Mutating a helical minibinder against a TonB-dependent receptor

The surface this minibinder covers is a patch of strands and loops on a TonB-dependent receptor from unclassified Flavobacteriales. The loops present a phenylalanine and a hydrophobic leucine and valine pair, the strands contribute a glycine and a tyrosine, and an aspartate and a glutamate make one part of the site acidic. The sequence shown may be a single domain of the receptor.

Target sequence: MKQIALILTLVLSVSLFANNNNEKTLKLVNIKGKVVDTHETLTGVQVMVDNVPTTVYTDFDGNFIINNLTPGKHQLKFSLVAYENKVIEIDVENSQNIEVKLESK

Starting binder, 68 residues: SEREEILKLLLKIFEENKPEIRKLIKKDEGSAFAFMFEEFRKQNKDDNVDYRLVRKIIKEVIREAKNQ

This is the structural model for those sequences.
């Protein structure tokens, strides 16, 4: 049946095309960071990306990971009770590490 | 003492929400921490509580729970 051969050819063509053409739009980057104050690393800091509520929180060492960011500019907001909210803008090209300092109220 | 009062409330929160907290601990300890901290804020009536101490005690409770 010629239809099976055509389908296989089309699938192979789409796969190669998607891999080559979508690299820029499918490039996703992970960002790692740490949140501190003047005394210690801060656990349980909520990290929001581009004003979207997220479930990203800093761990017991104050570390966080934001997965699957598109390249380009992103706004990060850091919130913890008894601390001033902090907003930074980052320009994401590759995996990177950032450190953020919060000020207590 | 303030530590004892904070611990008492945090242990109450842990026992009342044990299945959910254990699930969060398996996911990541930061989310378990955030859950307990938010529950503490909802239930705590002392406007002058030392939240740095609260955070420290929550870490202790979660660490003990991980060892069980």
């Amino acid at each position: 049946m010629k239809q099976i051969a055509l389908i296989l050819t089309l699938v192979l063509s789409v796969s190669l095309f998607a891999n080559n053409n979508n690299e820029k739009t499918l490039k996703l980057v992970n960002i790692k960071g740490k949140v501190v104050d003047t005394h210690e690393t801060l656990t349980g800091v909520q990290v929001m990306v581009d004003n979207v509520p997220t479930t990203v929180y800093t761990d017991f060492d104050g570390n966080f990971i934001i997965n699957n960011l598109t390249p380009g500019k992103h706004q990060l907001k850091f919130s913890l009770v008894a601390y001033e909210n902090k907003v930074i803008e980052i320009d994401v090209e590759n995996s990177q590490n950032i450190e953020v300092k919060l000020e207590s109220k | 003492s303030e530590r004892e009062e904070i611990l008492k409330l945090l242990l109450k929160i842990f026992e009342e929400n044990k299945p959910e907290i254990r699930k969060l601990i398996k996911k990541d300890e930061g989310s378990a921490f955030a859950f307990m901290f938010e529950e503490f804020r909802k239930q705590n009536k002392d406007d002058n509580v030392d939240y740095r101490l609260v955070r420290k005690i929550i870490k202790e409770v979660i660490r003990e729970a991980k060892n069980q």

The binder meets this surface with its second and third helices. On helix 2, F33 rests against target T43, G44 and F60, A34 against target Y57, F37 against target L80 and V81, and R41 against target V81. On helix 3, R52 and R55 form salt bridges with the acidic patch, and K59 hydrogen-bonds to target T43. Binder E29, K59, I62 and R63 also gather around target F60.

All structures and outcomes here come from computation, with nothing measured in the lab. Each design is compared with the baseline, meaning the best design up to that point.

1. What happens with F37K, which puts a lysine on helix 2 of the binder? Prediction: the mutation is deleterious. The phenylalanine lies against target L80 and V81, whereas the lysine design yields no reliable model of the complex, so its contacts are unknown. A charged side chain is probably a poor partner for these hydrophobic residues. The starting design remains the baseline.

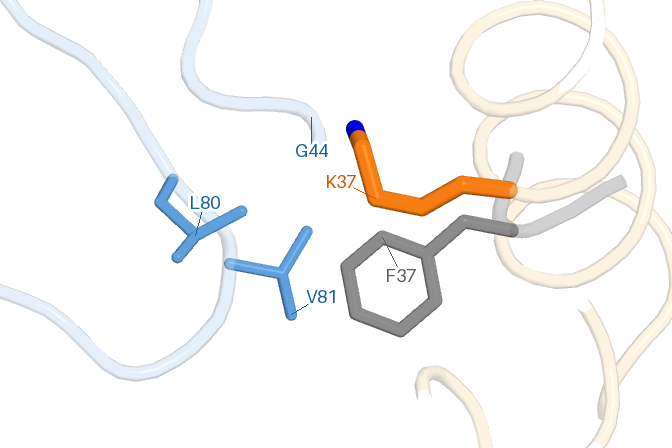
Binder mutation F37K, with the old side chain in gray, the new one in orange, and target G44, L80 and V81 in blue. These views use one predicted model apiece and draw its polar contacts as dashes; only those that persist from model to model count as bonds in the text.

2. How does F33Y, which adds a hydroxyl to a ring on helix 2, affect the binder? Prediction: it binds worse, and F33 stays. The original ring sits against target T43, G44 and F60. With tyrosine, the binder cannot be placed on the target with confidence. The hydroxyl may need more room than the site offers, though there is no dependable structure to confirm this.

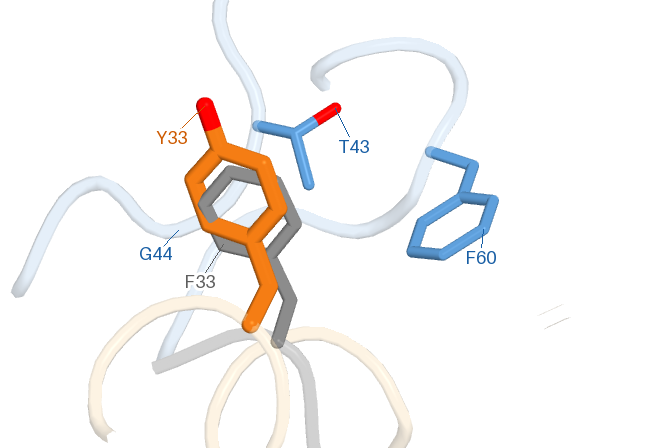
Binder mutation F33Y beside target T43, G44 and F60.

3. What does reversing a charge on helix 2 with E29R do? Prediction: the change is neutral, and the baseline keeps E29. Glutamate and arginine both lean on target F60. Since opposite charges fare about equally, the contact probably depends on the methylene groups that both side chains carry.

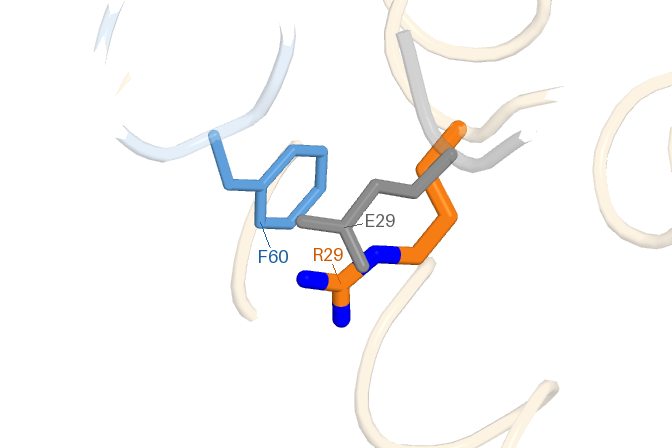
Binder mutation E29R beside target F60.

4. How does the binder respond to A34M, a longer hydrophobic side chain on helix 2? Prediction: this design is inferior by the score and is set aside. Alanine touches target Y57, while the methionine version has no trustworthy bound arrangement. With no new contacts to inspect, the cause remains open.

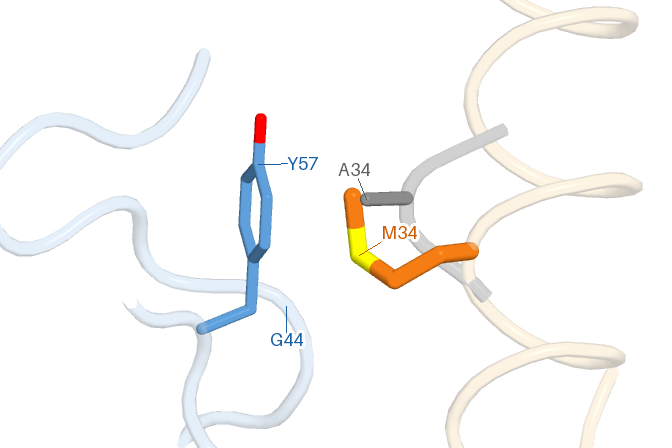
Binder mutation A34M with target G44 and Y57.

5. What follows from F37L, which trades an aromatic ring for a branched side chain? Prediction: a large gain, making this design the baseline. Phenylalanine contacts target L80 and V81, and leucine in this model keeps only V81. New contacts appear on helix 3, however, where binder Y51 meets target V81 and A82 and binder R55 settles against target Y83. A plausible reading is that the smaller residue stays hydrophobic while letting the neighbouring helix sit closer.

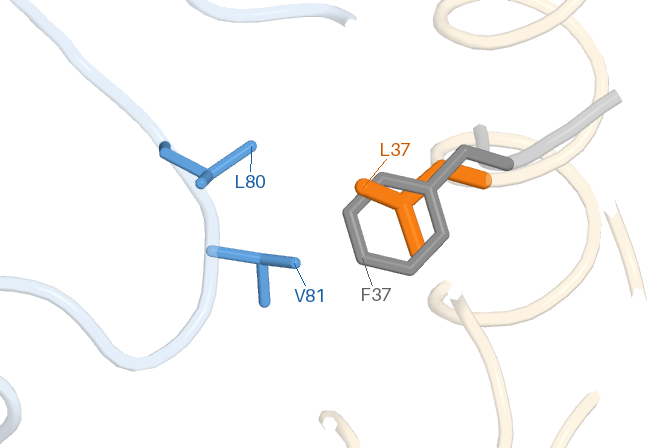
Binder mutation F37L with target L80 and V81.

6. What does a histidine do in place of the binder's alanine in A34H? Prediction: it is beneficial, and H34 joins L37 in the baseline. Where alanine reaches only target Y57, histidine also lies against target G44 and Q46 and hydrogen-bonds to the G44 backbone. Glycine has no side chain to shield its backbone, so a compact ring with polar nitrogens seems well suited to this stretch of strand.

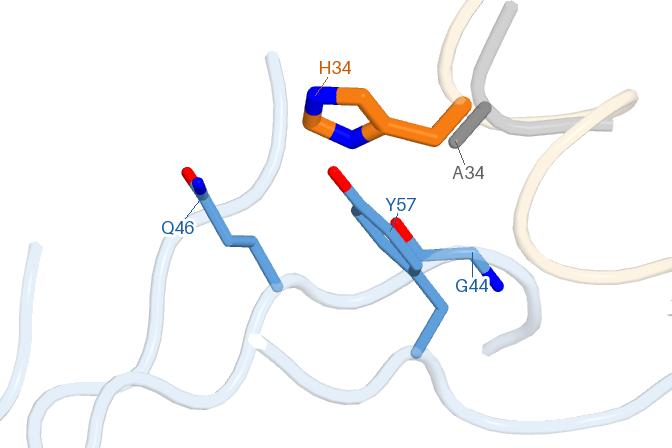
Binder mutation A34H with target G44, Q46 and Y57.

7. How do R52A and K59M, both removing positive charge from helix 3, fare together? Prediction: a large loss, so neither is kept. Binder R52 forms salt bridges with target D37 and E40 and rests on target H39, while alanine makes no lasting contact. Methionine at binder position 59 still touches target F60 but gives up the lysine's hydrogen bond and packing with target T43. The missing polar contacts are a likely cause, though this design cannot divide the cost between the mutations.

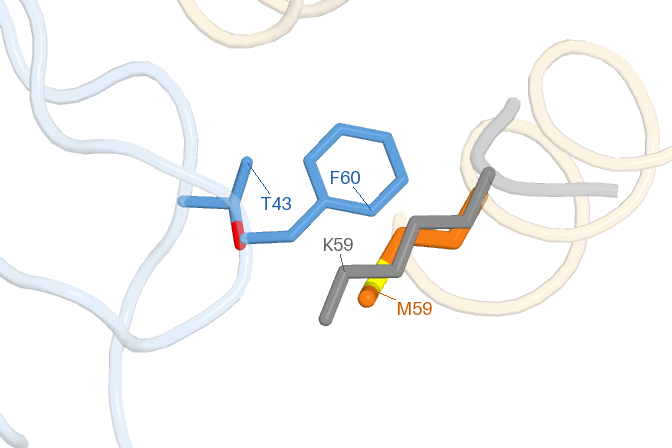
Binder mutation K59M with target T43 and F60.

8. What is the effect of H34R, which puts a long, charged side chain on helix 2? Prediction: the design binds far worse, and H34 stays. Arginine retains the hydrogen bond to the target G44 backbone, adds one to the backbone of target S79, and still touches target G44 and Y57. It loses the histidine's contact with target Q46. That loss, or the cost of ordering a flexible charged chain, may outweigh the added hydrogen bond.

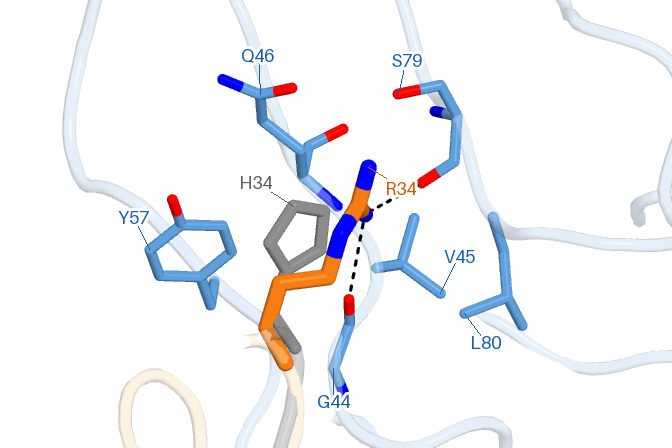
Binder mutation H34R among target G44, V45, Q46, Y57, S79 and L80.

9. How does L37M, one hydrophobic residue for another, compare with the baseline? Prediction: it is far inferior by the score, so L37 remains. In the current baseline model, the binder's leucine touches both target L80 and V81, while methionine reaches only V81. Lysine, phenylalanine and methionine all trail leucine here, which suggests that the site selects for shape as well as hydrophobicity.

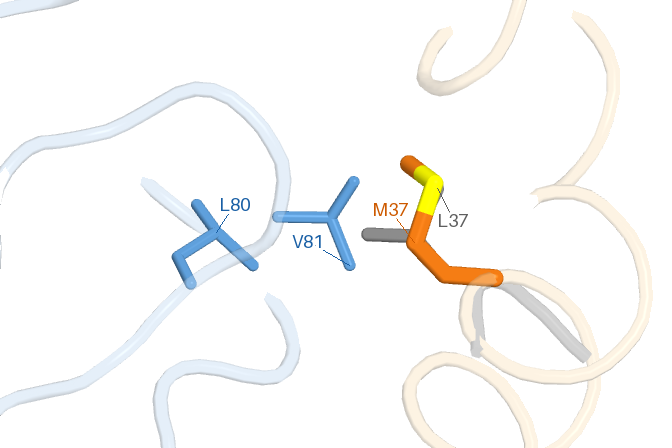
Binder mutation L37M with target L80 and V81.

10. What comes of pairing F33L on helix 2 with K59E on helix 3? Prediction: essentially no change, and the baseline stands. Leucine keeps the contacts with target T43 and F60 but drops G44. Glutamate, like lysine, hydrogen-bonds to target T43 and touches F60, although it no longer packs against T43. Elsewhere, binder E38, R52 and R55 gain packing with target V81, E40 and L80, respectively. Positive charge at binder position 59 appears dispensable in this pairing, but the mutations could be offsetting each other.

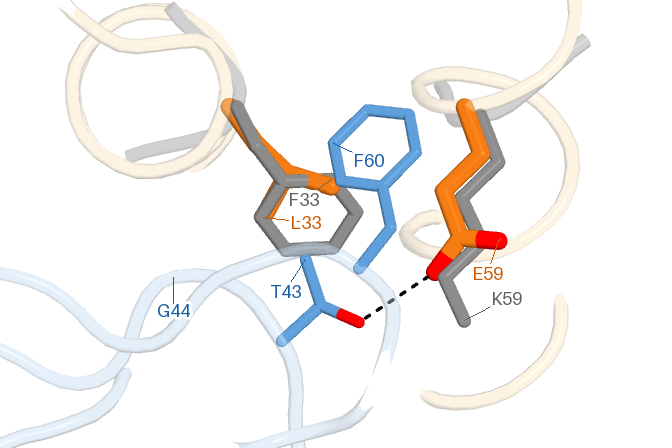
Binder mutations F33L and K59E with target T43, G44 and F60.

11. What happens when R52W places a large aromatic ring on helix 3? Prediction: the mutation is deleterious and is not carried forward. Tryptophan only grazes target E40, giving up the arginine's salt bridges with target D37 and E40 and its contact with H39. Because this mutation comes alone, it points directly to the value of binder R52, most likely as a charge partner for the acidic patch.

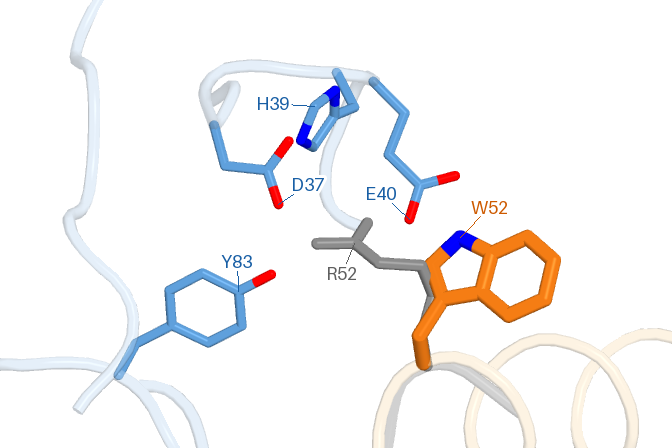
Binder mutation R52W with target D37, H39, E40 and Y83.

12. Where does a design carrying both L37V and R52F rank? Prediction: it binds much worse, leaving the baseline unchanged. The shorter valine at binder position 37 holds target V81 but loses L80. Phenylalanine at binder position 52 lies against target E40 but cannot form the arginine's salt bridges. Reduced reach and lost charge pairing may both contribute, and their shares cannot be separated here.

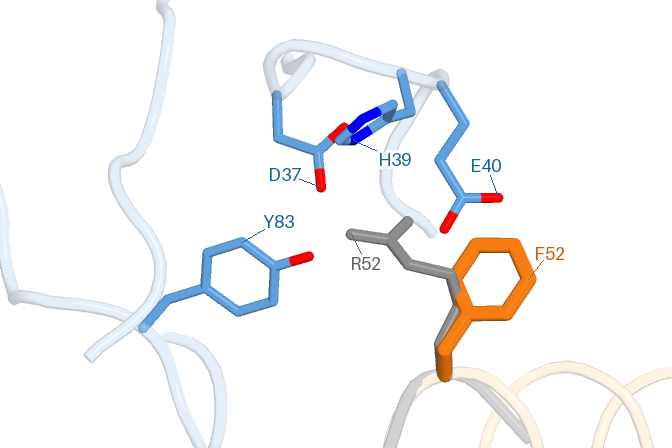
Binder mutation R52F with target D37, H39, E40 and Y83.

13. What about the adjacent helix 3 mutations Y51M and R52T? Prediction: a loss, and neither enters the baseline. Binder Y51 sits against target V81 and A82, which methionine merely brushes. Threonine makes only a glancing contact with target E40 in place of the arginine's salt bridges. Binder E38 gains a contact with target V81, apparently too little to compensate. The role of Y51 alone stays uncertain because R52 changes with it.

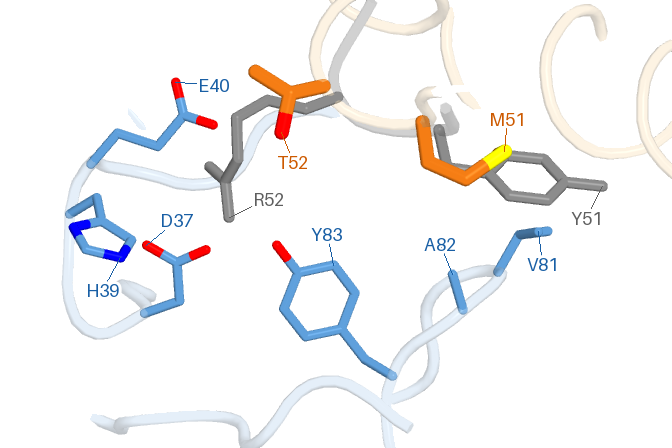
Binder mutations Y51M and R52T with target D37, H39, E40, V81, A82 and Y83.

14. What does G30M do by adding a side chain to helix 2 where there was none? Prediction: it is strongly deleterious, so G30 stays. The glycine lightly skims target G44, Y57 and T58, whereas methionine presses on target D59 and F60. Binder R52 and R55 gain packing with target E40 and L80, respectively. However, binder S31 loses target Y57, binder H34 loses its hydrogen bond to target G44, and binder R55 stops packing against target Y83. The added bulk probably shifts the binder's seat on the target.

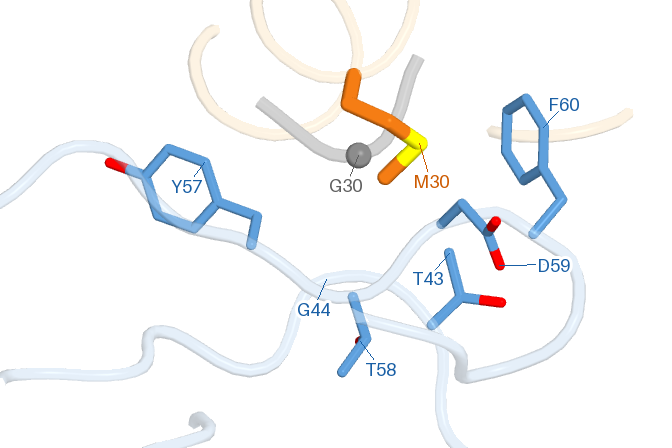
Binder mutation G30M among target T43, G44, Y57, T58, D59 and F60.

15. How does F33Y behave now that the binder carries L37 and H34? Prediction: it is inferior by the score, as before, and is dropped. This time contacts are available, and tyrosine touches target T43, G44 and F60 just as phenylalanine does. They do not explain the result, although a hydroxyl that gains no hydrogen bond to the target could carry a cost.

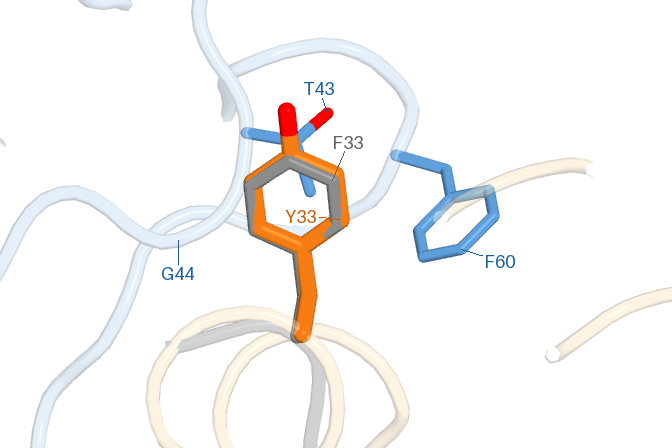
Binder mutation F33Y with target T43, G44 and F60.

16. What is the result of E29W, which offers target F60 an aromatic neighbour on helix 2? Prediction: a large loss, and the baseline retains E29. Both glutamate and tryptophan contact target F60, so the contacts alone give no reason. Given that arginine is tolerated here in the starting design, the rigid bulk of tryptophan is a likelier cause than the removal of negative charge.

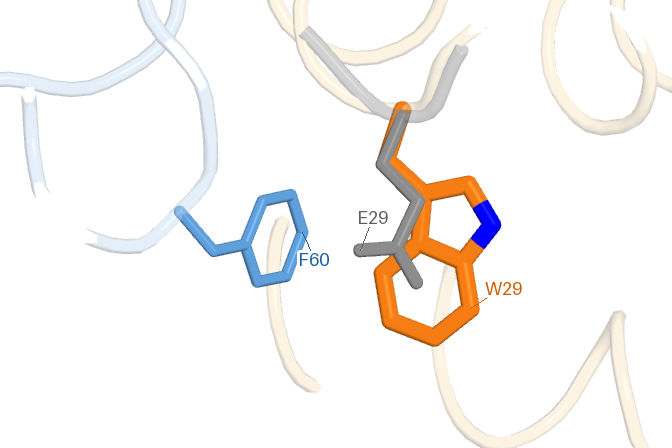
Binder mutation E29W beside target F60.

17. How do F33H and R41K, both on helix 2, perform together? Prediction: the design is superior by the score and becomes the baseline. Histidine keeps the contacts with target T43 and F60 while losing G44, and lysine touches target V81 as arginine does. No new contact accounts for the predicted gain. The somewhat smaller side chains may fit more comfortably, but neither mutation appears alone, so neither can take the credit.

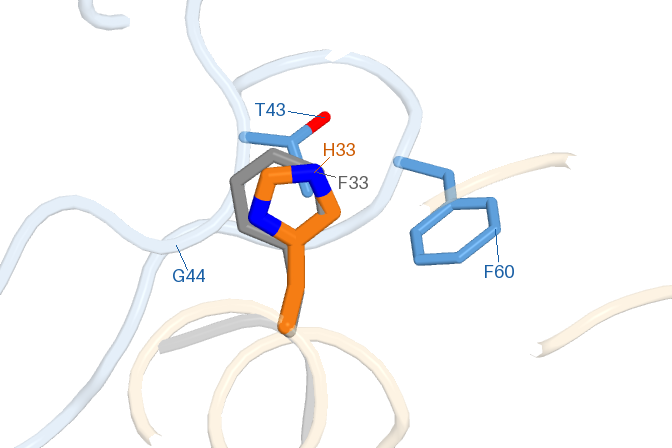
Binder mutation F33H with target T43, G44 and F60.

The best design of the series carries F33H, A34H, F37L and R41K. It is predicted to bind far better than the starting design, and its interface is modelled with confidence.

Final binder: SEREEILKLLLKIFEENKPEIRKLIKKDEGSAHHFMLEEFKKQNKDDNVDYRLVRKIIKEVIREAKNQ

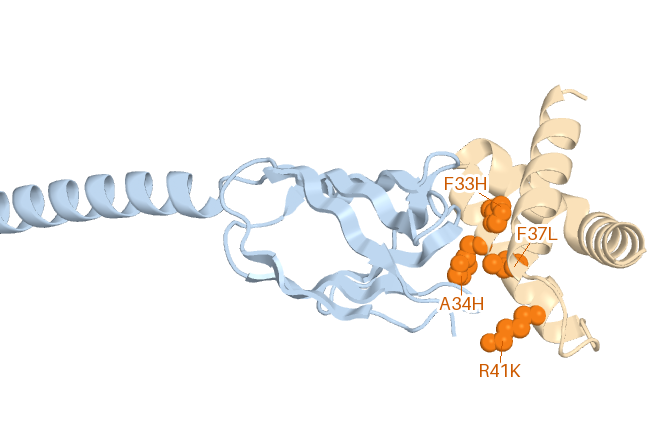
The whole final complex, with the target in pale blue, the binder in pale orange, and the side chains that differ from the start as orange spheres.

On helix 2 of a binder for this target, the predictions favor side chains of moderate size and particular shape. Position 37 does best with leucine against the hydrophobic loop around target V81. Position 34 does best with histidine, which combines a hydrogen bond to the target G44 backbone with packing on target Q46 and Y57. Binder H33, against target T43 and F60, and binder K41, against target V81, are favored as a pair.

On helix 3, the predictions favor arginine at position 52, facing target D37 and E40, since every design that replaces it falls behind. The modelled interface also rests on binder Y51 against target V81 and A82, binder R55 with target E40 and Y83, and binder I62 and R63 against target F60, although none of these is varied alone. At binder position 59, a side chain that can hydrogen-bond to target T43 may matter more than the sign of its charge.

The binder substitutions that the predictions disfavor are tryptophan at 29, methionine in place of the glycine at 30, tyrosine at 33, long flexible side chains at 34, and lysine or methionine at 37. Overall, they favor a compact face on helix 2 that can lie close to the target, together with a positive charge on helix 3 that reaches the acidic patch.